A tyrosine stands on one of this target's helices, with an isoleucine, a phenylalanine and a histidine close by. Its ring offers a flat surface to pack against, and its hydroxyl can form hydrogen bonds. The target is a GGDEF domain-containing protein from Campylobacterota, possibly just one domain of it, and the starting design is a helical minibinder of 80 residues. Every structure and outcome here is computed, and none has been measured.

Target sequence: MAREGLHFNEKQIKIASKMIDKLETTLDILYYFLEHKKDQTFVIVLISAKDIDLCDLLKKEKRDTDMLFKINKEDDLYAVICQKTKVEGGYRFAERLLRKILLSNGHSVYSVALEIRTTKYSIKEAVLRLIDTYFQAKSENKEGEIVFRSLY

Starting binder: SFFFLLSMSVEELEELLEILEEILEILLKIRMKIYDYYLTNGDEDDPEFKRKIRKVKKAVKKVLKIYDEVYEVKKEKEKQ

Computed backbone of the complex, before any changes:
Amino acid sequence: MAREGLHFNEKQIKIASKMIDKLETTLDILYYFLEHKKDQTFVIVLISAKDIDLCDLLKKEKRDTDMLFKINKEDDLYAVICQKTKVEGGYRFAERLLRKILLSNGHSVYSVALEIRTTKYSIKEAVLRLIDTYFQAKSENKEGEIVFRSLY
Amino acid sequence: SFFFLLSMSVEELEELLEILEEILEILLKIRMKIYDYYLTNGDEDDPEFKRKIRKVKKAVKKVLKIYDEVYEVKKEKEKQ
Repeated sequence: MAREGLHFNEKQIKIASKMIDKLETTLDILYYFLEHKKDQTFVIVLISAKDIDLCDLLKKEKRDTDMLFKINKEDDLYAVICQKTKVEGGYRFAERLLRKILLSNGHSVYSVALEIRTTKYSIKEAVLRLIDTYFQAKSENKEGEIVFRSLY
Repeated sequence: SFFFLLSMSVEELEELLEILEEILEILLKIRMKIYDYYLTNGDEDDPEFKRKIRKVKKAVKKVLKIYDEVYEVKKEKEKQ
């Protein structure tokens, strides 16, 4: 279902590979928790912005339980995994990030978030869906919008 | 070690699974601290960073393998 109509160019494939490599170990654990424990829904936020030290801002704004990953230098692209977080909490976090980026004179902000409630989709499928959503948002010029999806 | 698990009760196996879950939580915290340190003070291309992340990855794989073994023994005993 989710893989139908997905078309990735060479750059997007390289970003997906890097993201899988960096996130896989953490996601293996979180998927296991999701399968075996209650209330383990989590969110992955993928975000980029220009003219701001985005890494520094993300370090300051994330919770101690959130995990920050630098995905790609060229696009200044970061991923934040928000443990035990549902759609409402994930949206509030992304909204706070957007406000702080704009207050710091950042621009060209693209943020997408994926809520993962199930292990029905593989880690690879989840990452590919997140990346597809991010690049689709960029192609549609959804600057300053939070694009939120859920896998259930 | 597999044969050792066969001698354990379902309740003992559940306690072991809880301990393994706690170990996985600790490994996640260690991984987060390593990433936070190198994002603040270093470079993700640093060989020391890569070495530390590989060690955590290996530890996670070992713990998940043990967890799967314990879980499968527990499920088999529950069928009896």

That tyrosine is the target's Tyr32. The binder faces the site with its second and third helices and the loop between them. Each trial edits the current lead, at first the starting design, and is compared with it.

## Trial 1: Positions 25 and 60

The binder's edits are Glu25 to Lys and Val60 to Leu. Glu25, in helix 2, packs against the target's Phe33 and forms a salt bridge with its Lys37. Val60, in helix 3, rests on the target's Thr25 and Ile29.

The pair underperforms in silico and is dropped. No reliable pose emerges, so charge repulsion at 25 and crowding at 60 are only guesses.

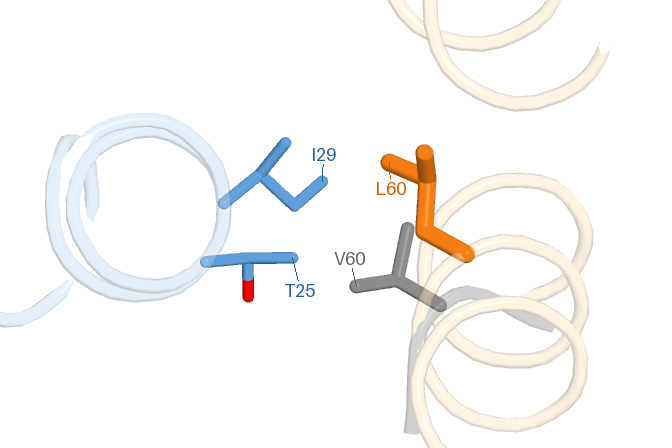
Val60 to Leu beside the target's Thr25 and Ile29, with the old side chain in gray, the new one in orange and target residues in blue. Here and below, any dashes link polar atoms that lie close in one sampled model; the text follows the consensus of the predictions, so the two can differ.

## Trial 2: Positions 28 and 71

Next come Leu28 to Ser in helix 2 and Tyr71 to Phe in helix 3. The leucine lies against the target's Thr26 and Ile29, the tyrosine against its His36.

Predicted binding is reduced, and the starting design stays. The placement is again too uncertain to read, though a small serine would plausibly cover less of the target than leucine does.

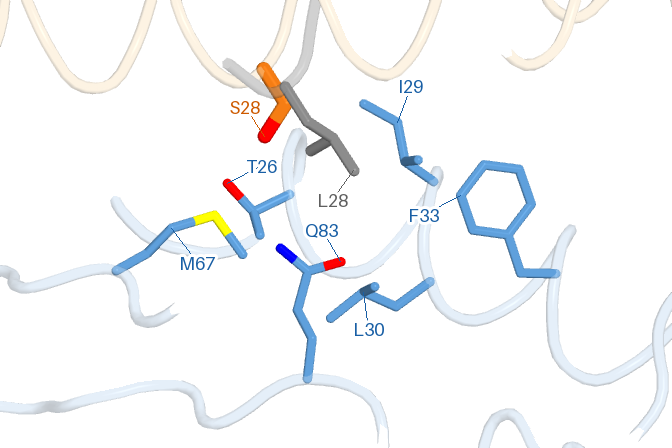
Leu28 to Ser, with the target's Thr26, Ile29 and Phe33.

## Trial 3: Positions 31 and 67

This trial makes Arg31 to Asn and Tyr67 to Phe. From helix 2, the arginine touches the target's Thr25 and hydrogen bonds to its Thr26 and Lys22 backbone. Tyr67, in helix 3, leans on the target's Tyr32.

The edits are expected to enhance affinity greatly, and both enter the current lead. Asn31 keeps the Thr26 bond and touches the target's Met67, while Phe67 stays on Tyr32. The binder's Tyr35 takes over the bond to the Lys22 backbone, and its Lys57 pairs with the target's Glu24. A shorter residue at 31 may let the helices settle better, but neither edit is tested alone.

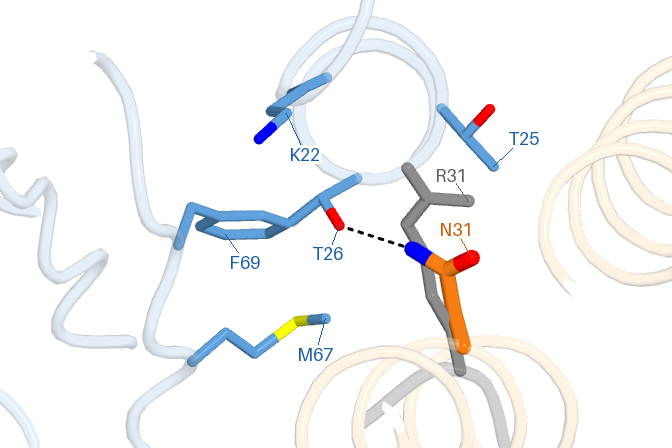
Arg31 to Asn among the target's Lys22, Thr26 and Met67.

## Trial 4: Positions 36 and 64

The edits are Asp36 to Lys and Leu64 to Pro. Asp36, in helix 2, only grazes the target's Lys62, while Leu64, in helix 3, covers its Asp28 and Tyr32.

Predicted binding falls sharply, so neither is kept. Lys36 finds no lasting partner, Pro64 touches only Tyr32, and the binder's Tyr71 leaves the target's His36. Proline lacks the backbone NH that a helix relies on, so it probably distorts helix 3.

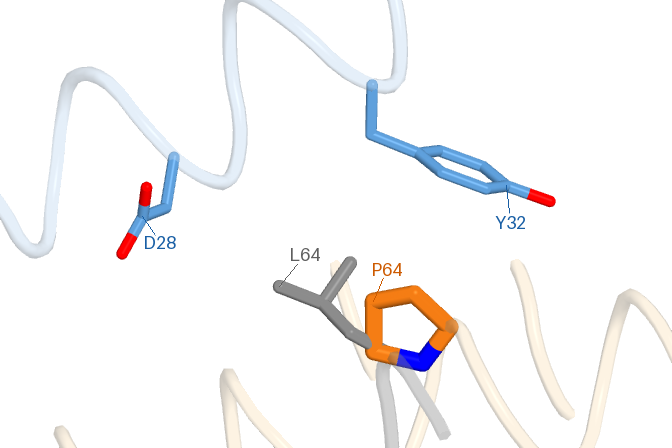
Leu64 to Pro next to the target's Asp28 and Tyr32.

## Trial 5: Positions 44 and 68

Here we have Glu44 to Leu in the loop and Asp68 to Gly in helix 3. The glutamate makes a salt bridge with the target's Lys22, and the aspartate touches and hydrogen bonds to its Tyr32.

Predicted binding is about the same, and the current lead stands. Both interactions vanish, but Leu44 meets the target's Lys70, and the binder's Glu21 and Leu24 engage Tyr32. These replacements may offset the losses.

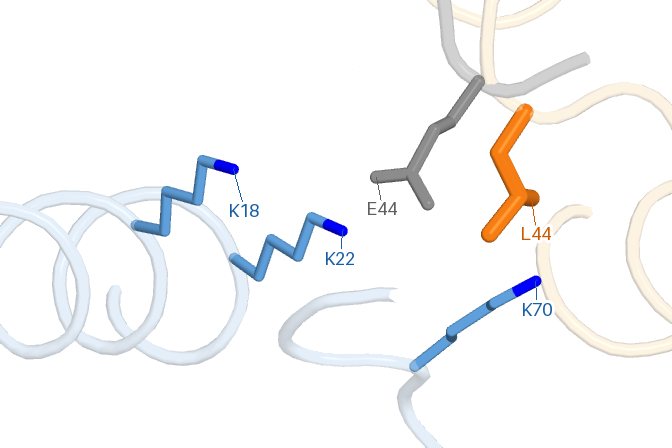
Glu44 to Leu near the target's Lys22 and Lys70.

## Trial 6: Positions 60 and 64

Helix 3 receives Val60 to Ser and Leu64 to Tyr. The valine sits on the target's Thr25 and Ile29, the leucine on its Asp28 and Tyr32.

This design underperforms badly in silico and is set aside. Ser60 retains only Ile29. Tyr64 keeps the leucine's partners and also reaches Ile29, bonding to its backbone. Extra contacts evidently guarantee little, and compact hydrophobic residues may simply fit this stretch better.

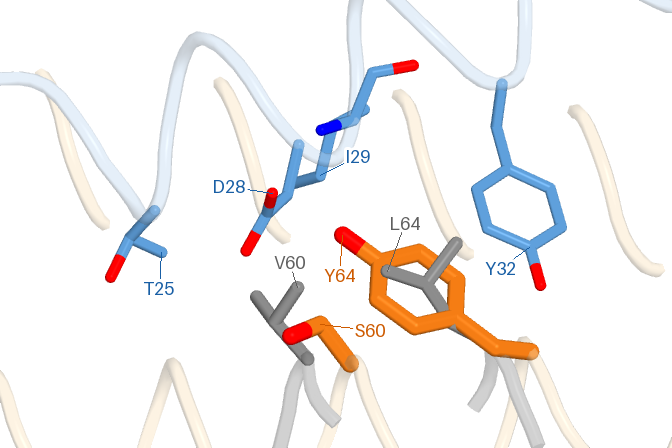
Leu64 to Tyr and Val60 to Ser, facing the target's Thr25, Asp28, Ile29 and Tyr32.

## Trial 7: Positions 24 and 28

Helix 2 receives Leu24 to Ile and Leu28 to His. Both leucines touch the target's Ile29, with Leu24 also on its Phe33 and Leu28 on its Thr26.

The result outperforms the current lead in silico and replaces it. Ile24 shifts to the target's Tyr32, while His28 packs against Ile29 and Phe33 and hydrogen bonds to the target's Gln83. Histidine's ring and polar nitrogens seem suited to this mixed surface. The binder's Leu39 also takes over from its Thr40 in bonding to the target's Lys59, so the gain may have several sources.

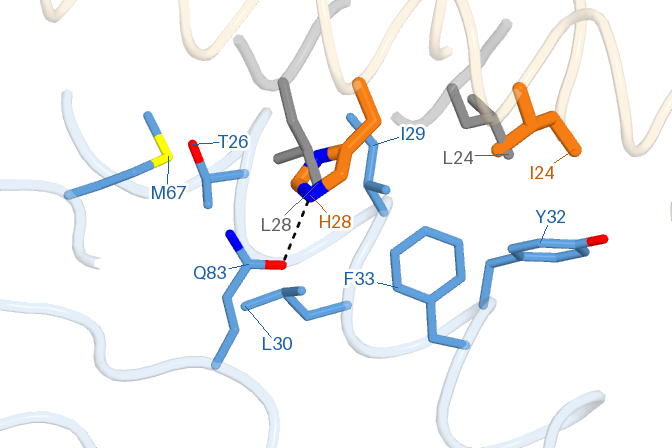
Leu28 to His and Leu24 to Ile, with the target's Ile29, Tyr32, Phe33 and Gln83.

## Trial 8: Positions 21 and 39

Glu21 to Tyr and Leu39 to Gln alter opposite ends of helix 2. Glu21 just brushes the target's Tyr32. Leu39 packs against the target's Lys59 and Leu68, and its backbone bonds to that lysine.

The pair is expected to reduce affinity and is discarded. Tyr21 spreads over the target's Tyr32, Phe33 and Lys37. Gln39 adds a bond to the Leu68 backbone but stops packing against Lys59. Losing leucine's hydrophobic surface may cost more than these additions return.

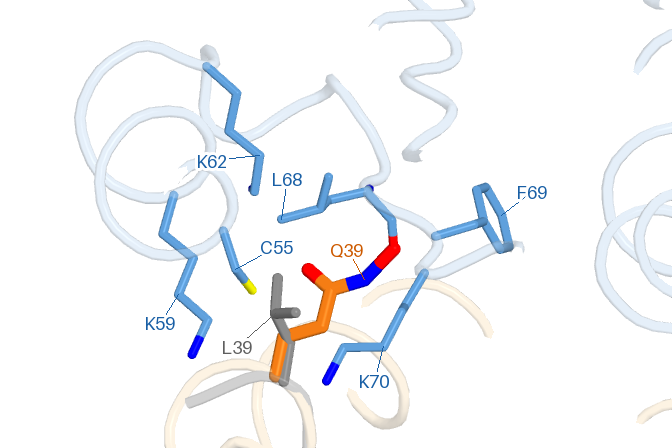
Leu39 to Gln beside the target's Lys59 and Leu68.

## Trial 9: Positions 25 and 67

The edits are Glu25 to Arg and Phe67 to Gln. Glu25 contacts the target's Phe33 and Lys37, and Phe67 lies against its Tyr32 and His36.

Predicted binding hardly moves, and the edits are not adopted. Arg25 stays on Phe33, while the binder's Glu21 picks up the salt bridge to Lys37. Gln67 keeps both neighbors and hydrogen bonds to His36. A positive charge at 25 thus looks tolerable, which makes repulsion alone a weak explanation for trial 1.

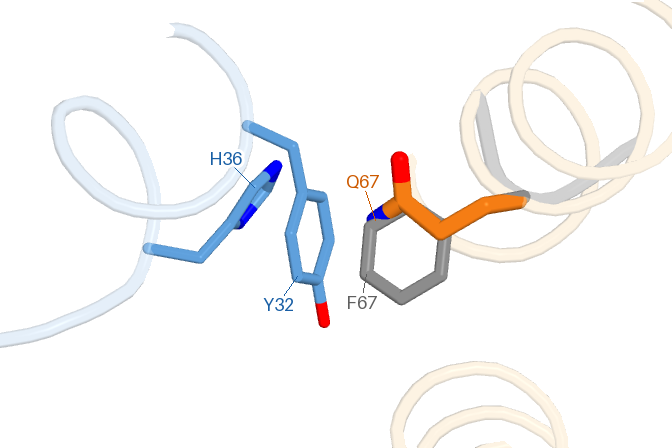
Phe67 to Gln against the target's Tyr32 and His36.

## Trial 10: Positions 24 and 39

Now helix 2 takes Ile24 to Tyr and Leu39 to Thr. The isoleucine rests on the target's Tyr32, the leucine on its Lys59 and Leu68.

A large drop in predicted binding leaves the current lead in place. There is no trustworthy pose to inspect. Tyrosine could be too bulky at 24, or threonine, like glutamine, too polar at 39.

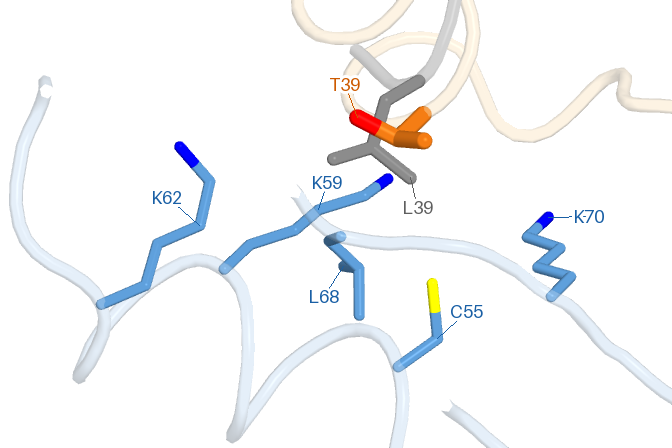
Leu39 to Thr, with the target's Cys55, Lys59 and Leu68.

## Trial 11: Positions 5 and 45

Leu5 to His lies in helix 1, and Asp45 to Ser in the loop. Neither original residue has a lasting contact with the target.

The variant performs about equally in silico and is not kept. The new residues also stay clear of the target, which probably explains the tie.

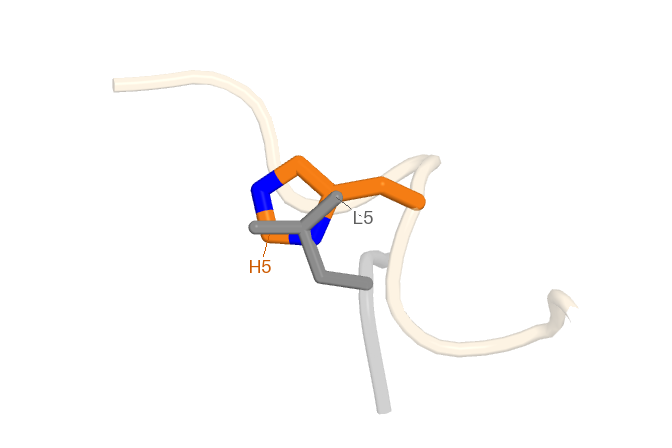
Leu5 to His, with no target residue near enough to draw.

## Trial 12: Positions 60 and 67

This trial combines Val60 to Trp with Phe67 to Tyr. The valine touches the target's Thr25 and Ile29, the phenylalanine its Tyr32 and His36.

Predicted binding is much reduced, and both edits are dropped. Tyr67 keeps the same partners, but Trp60 leaves Thr25 and extends to the target's Asp28 and Tyr32, which the binder's Leu64 loses. The large ring appears to displace its neighbor, although the hydroxyl restored at 67 may also matter.

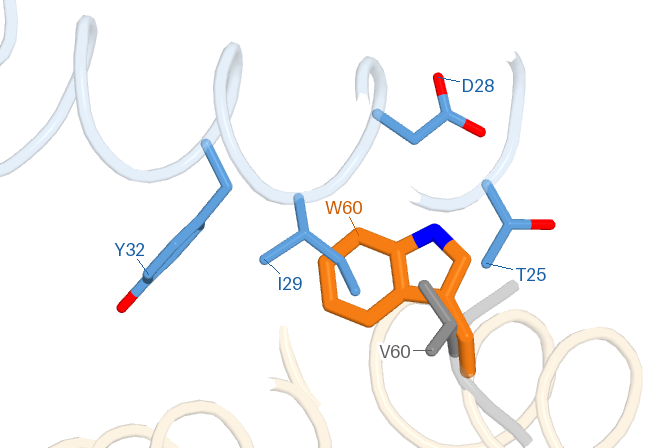
Val60 to Trp by the target's Thr25, Asp28, Ile29 and Tyr32.

## Trial 13: Positions 42 and 64

The edits are Gly42 to Arg and Leu64 to Arg. The loop glycine scarcely reaches the target's Lys70, while the leucine covers its Asp28 and Tyr32.

Affinity is expected to fall steeply, so the current lead stays. Arg42 holds no contact. Arg64 remains on Tyr32 and forms a salt bridge with the target's Glu35, but the binder's Val60 loses Thr25 and its Phe67 loses Tyr32. The salt bridge seems a poor trade for packing along helix 3.

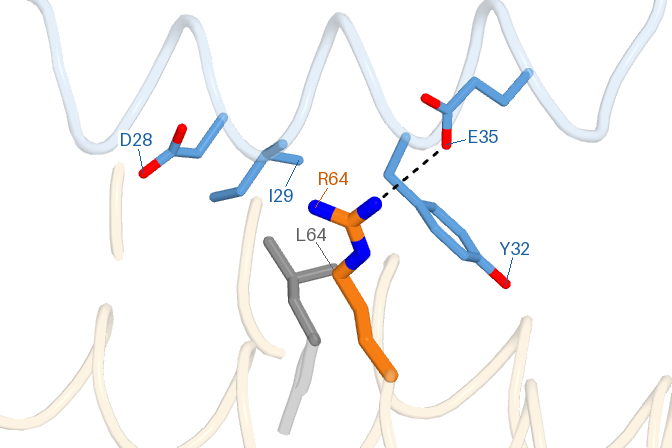
Leu64 to Arg near the target's Asp28, Tyr32 and Glu35.

## Trial 14: Positions 35 and 64

Tyr35 to Leu accompanies Leu64 to Val. From helix 2, the tyrosine packs against the target's Met67 and Phe69 and bonds to its Lys22 backbone. Leu64 touches the target's Asp28 and Tyr32.

The design underperforms in silico and goes no further. Leu35 preserves the packing but has no hydroxyl for the bond, and the shorter Val64 misses Asp28. Either loss could account for the decline.

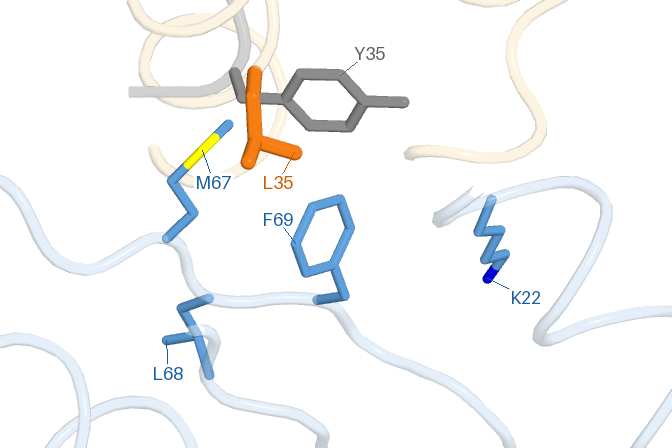
Tyr35 to Leu with the target's Lys22, Met67 and Phe69.

## Trial 15: Positions 25 and 71

Here the edits are Glu25 to Tyr and Tyr71 to Thr. Glu25 meets the target's Phe33 and Lys37, and Tyr71 meets its His36.

Predicted binding is essentially unchanged, and the current lead remains. Tyr25 packs against Phe33, Thr71 loses touch with the target, and the binder's Glu21 again pairs with Lys37. The contact at 71 looks dispensable, at least in this combination.

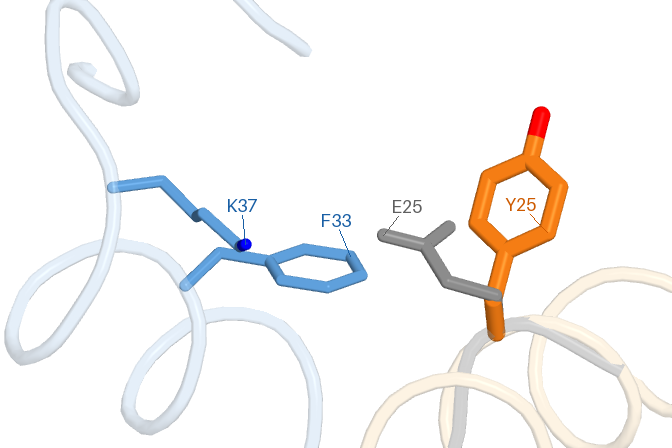
Glu25 to Tyr beside the target's Phe33 and Lys37.

## Trial 16: Positions 28 and 57

This pair is His28 to Glu and Lys57 to Asn. The histidine engages the target's Ile29, Phe33 and Gln83. The lysine, in helix 3, forms salt bridges with the target's Asp21 and Glu24.

The variant trails far behind in silico and is discarded. Glu28 keeps Ile29 and the Gln83 bond but loses Phe33. Asn57 trades its salt bridges for a hydrogen bond and packing with the target's Thr25. Both the missing ring and the missing positive charge are plausible causes.

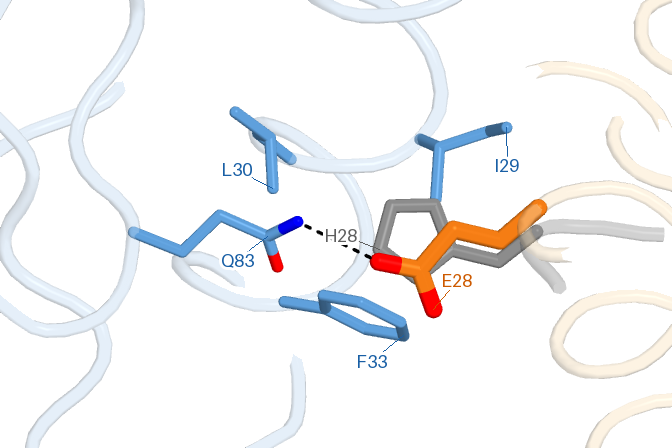
His28 to Glu among the target's Ile29, Phe33 and Gln83.

## Trial 17: Positions 21 and 44

Glu21 to Asp and Glu44 to Asp each shorten an acidic side chain on the binder. Glu21 makes only slight contact with the target's Tyr32. Glu44 pairs with the target's Lys22 and touches its Lys70.

Predicted binding is improved, and both edits are kept. Asp21 hydrogen bonds to Tyr32 and forms a salt bridge with the target's Lys37, while Asp44 keeps the glutamate's partners. The new contacts point toward position 21, though the two edits are never separated.

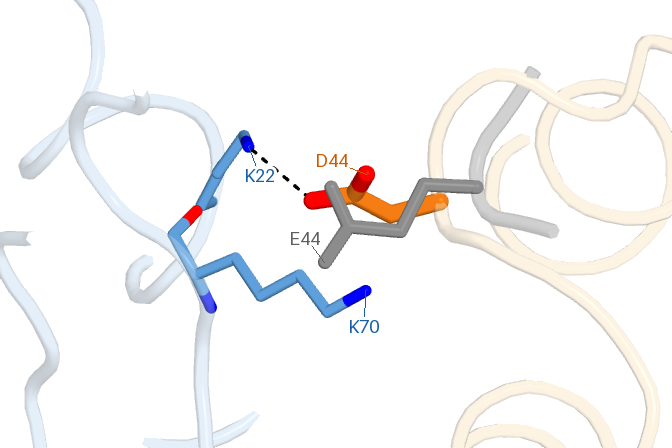
Glu44 to Asp with the target's Lys22 and Lys70.

## The design and its target

The best design is the one from trial 17. It carries Asp21, Ile24, His28, Asn31, Asp44 and Phe67, has a confidently modelled interface, and far outperforms the start in silico.

Final binder: SFFFLLSMSVEELEELLEILDEIIEILHKINMKIYDYYLTNGDDDDPEFKRKIRKVKKAVKKVLKIFDEVYEVKKEKEKQ

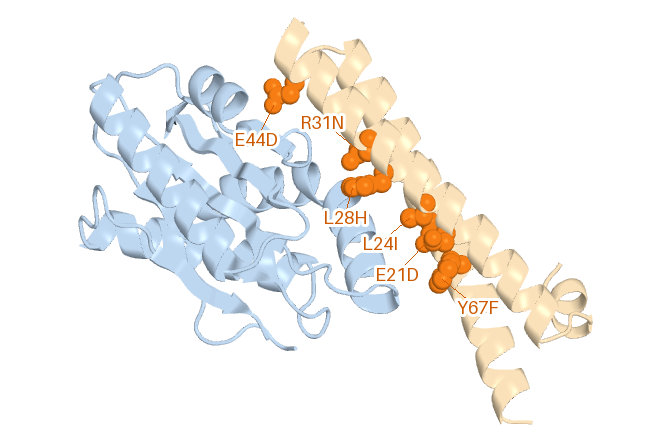
The whole final complex, with the target in pale blue, the binder in pale orange and side chains that differ from the start as orange spheres.

Because every trial changes two residues, preferences at single positions are inferences. On helix 3, the predictions favor compact hydrophobic side chains: Val60 on the target's Thr25 and Ile29, and Leu64 on its Asp28 and Tyr32. Every variant that changes either has reduced predicted binding.

On helix 2, they favor Ile24 against the target's Tyr32, a ring that can hydrogen bond at 28, and a short polar residue at 31 for the target's Thr26. Further along, Tyr35 supplies both packing and a hydrogen bond, and hydrophobic Leu39 covers the target's Lys59 and Leu68.

Around this core, the favored charges complement the target: short acids at 21 and 44 for its Lys37 and Lys22, and a lysine at 57 for its Glu24. Binder positions 25, 67 and 71 appear more forgiving, and 44 also accepts leucine in one pairing. The predictions argue against proline within helix 3, bulky rings at 24, 60 or 64, and giving up hydrophobic packing just to add a hydrogen bond or salt bridge.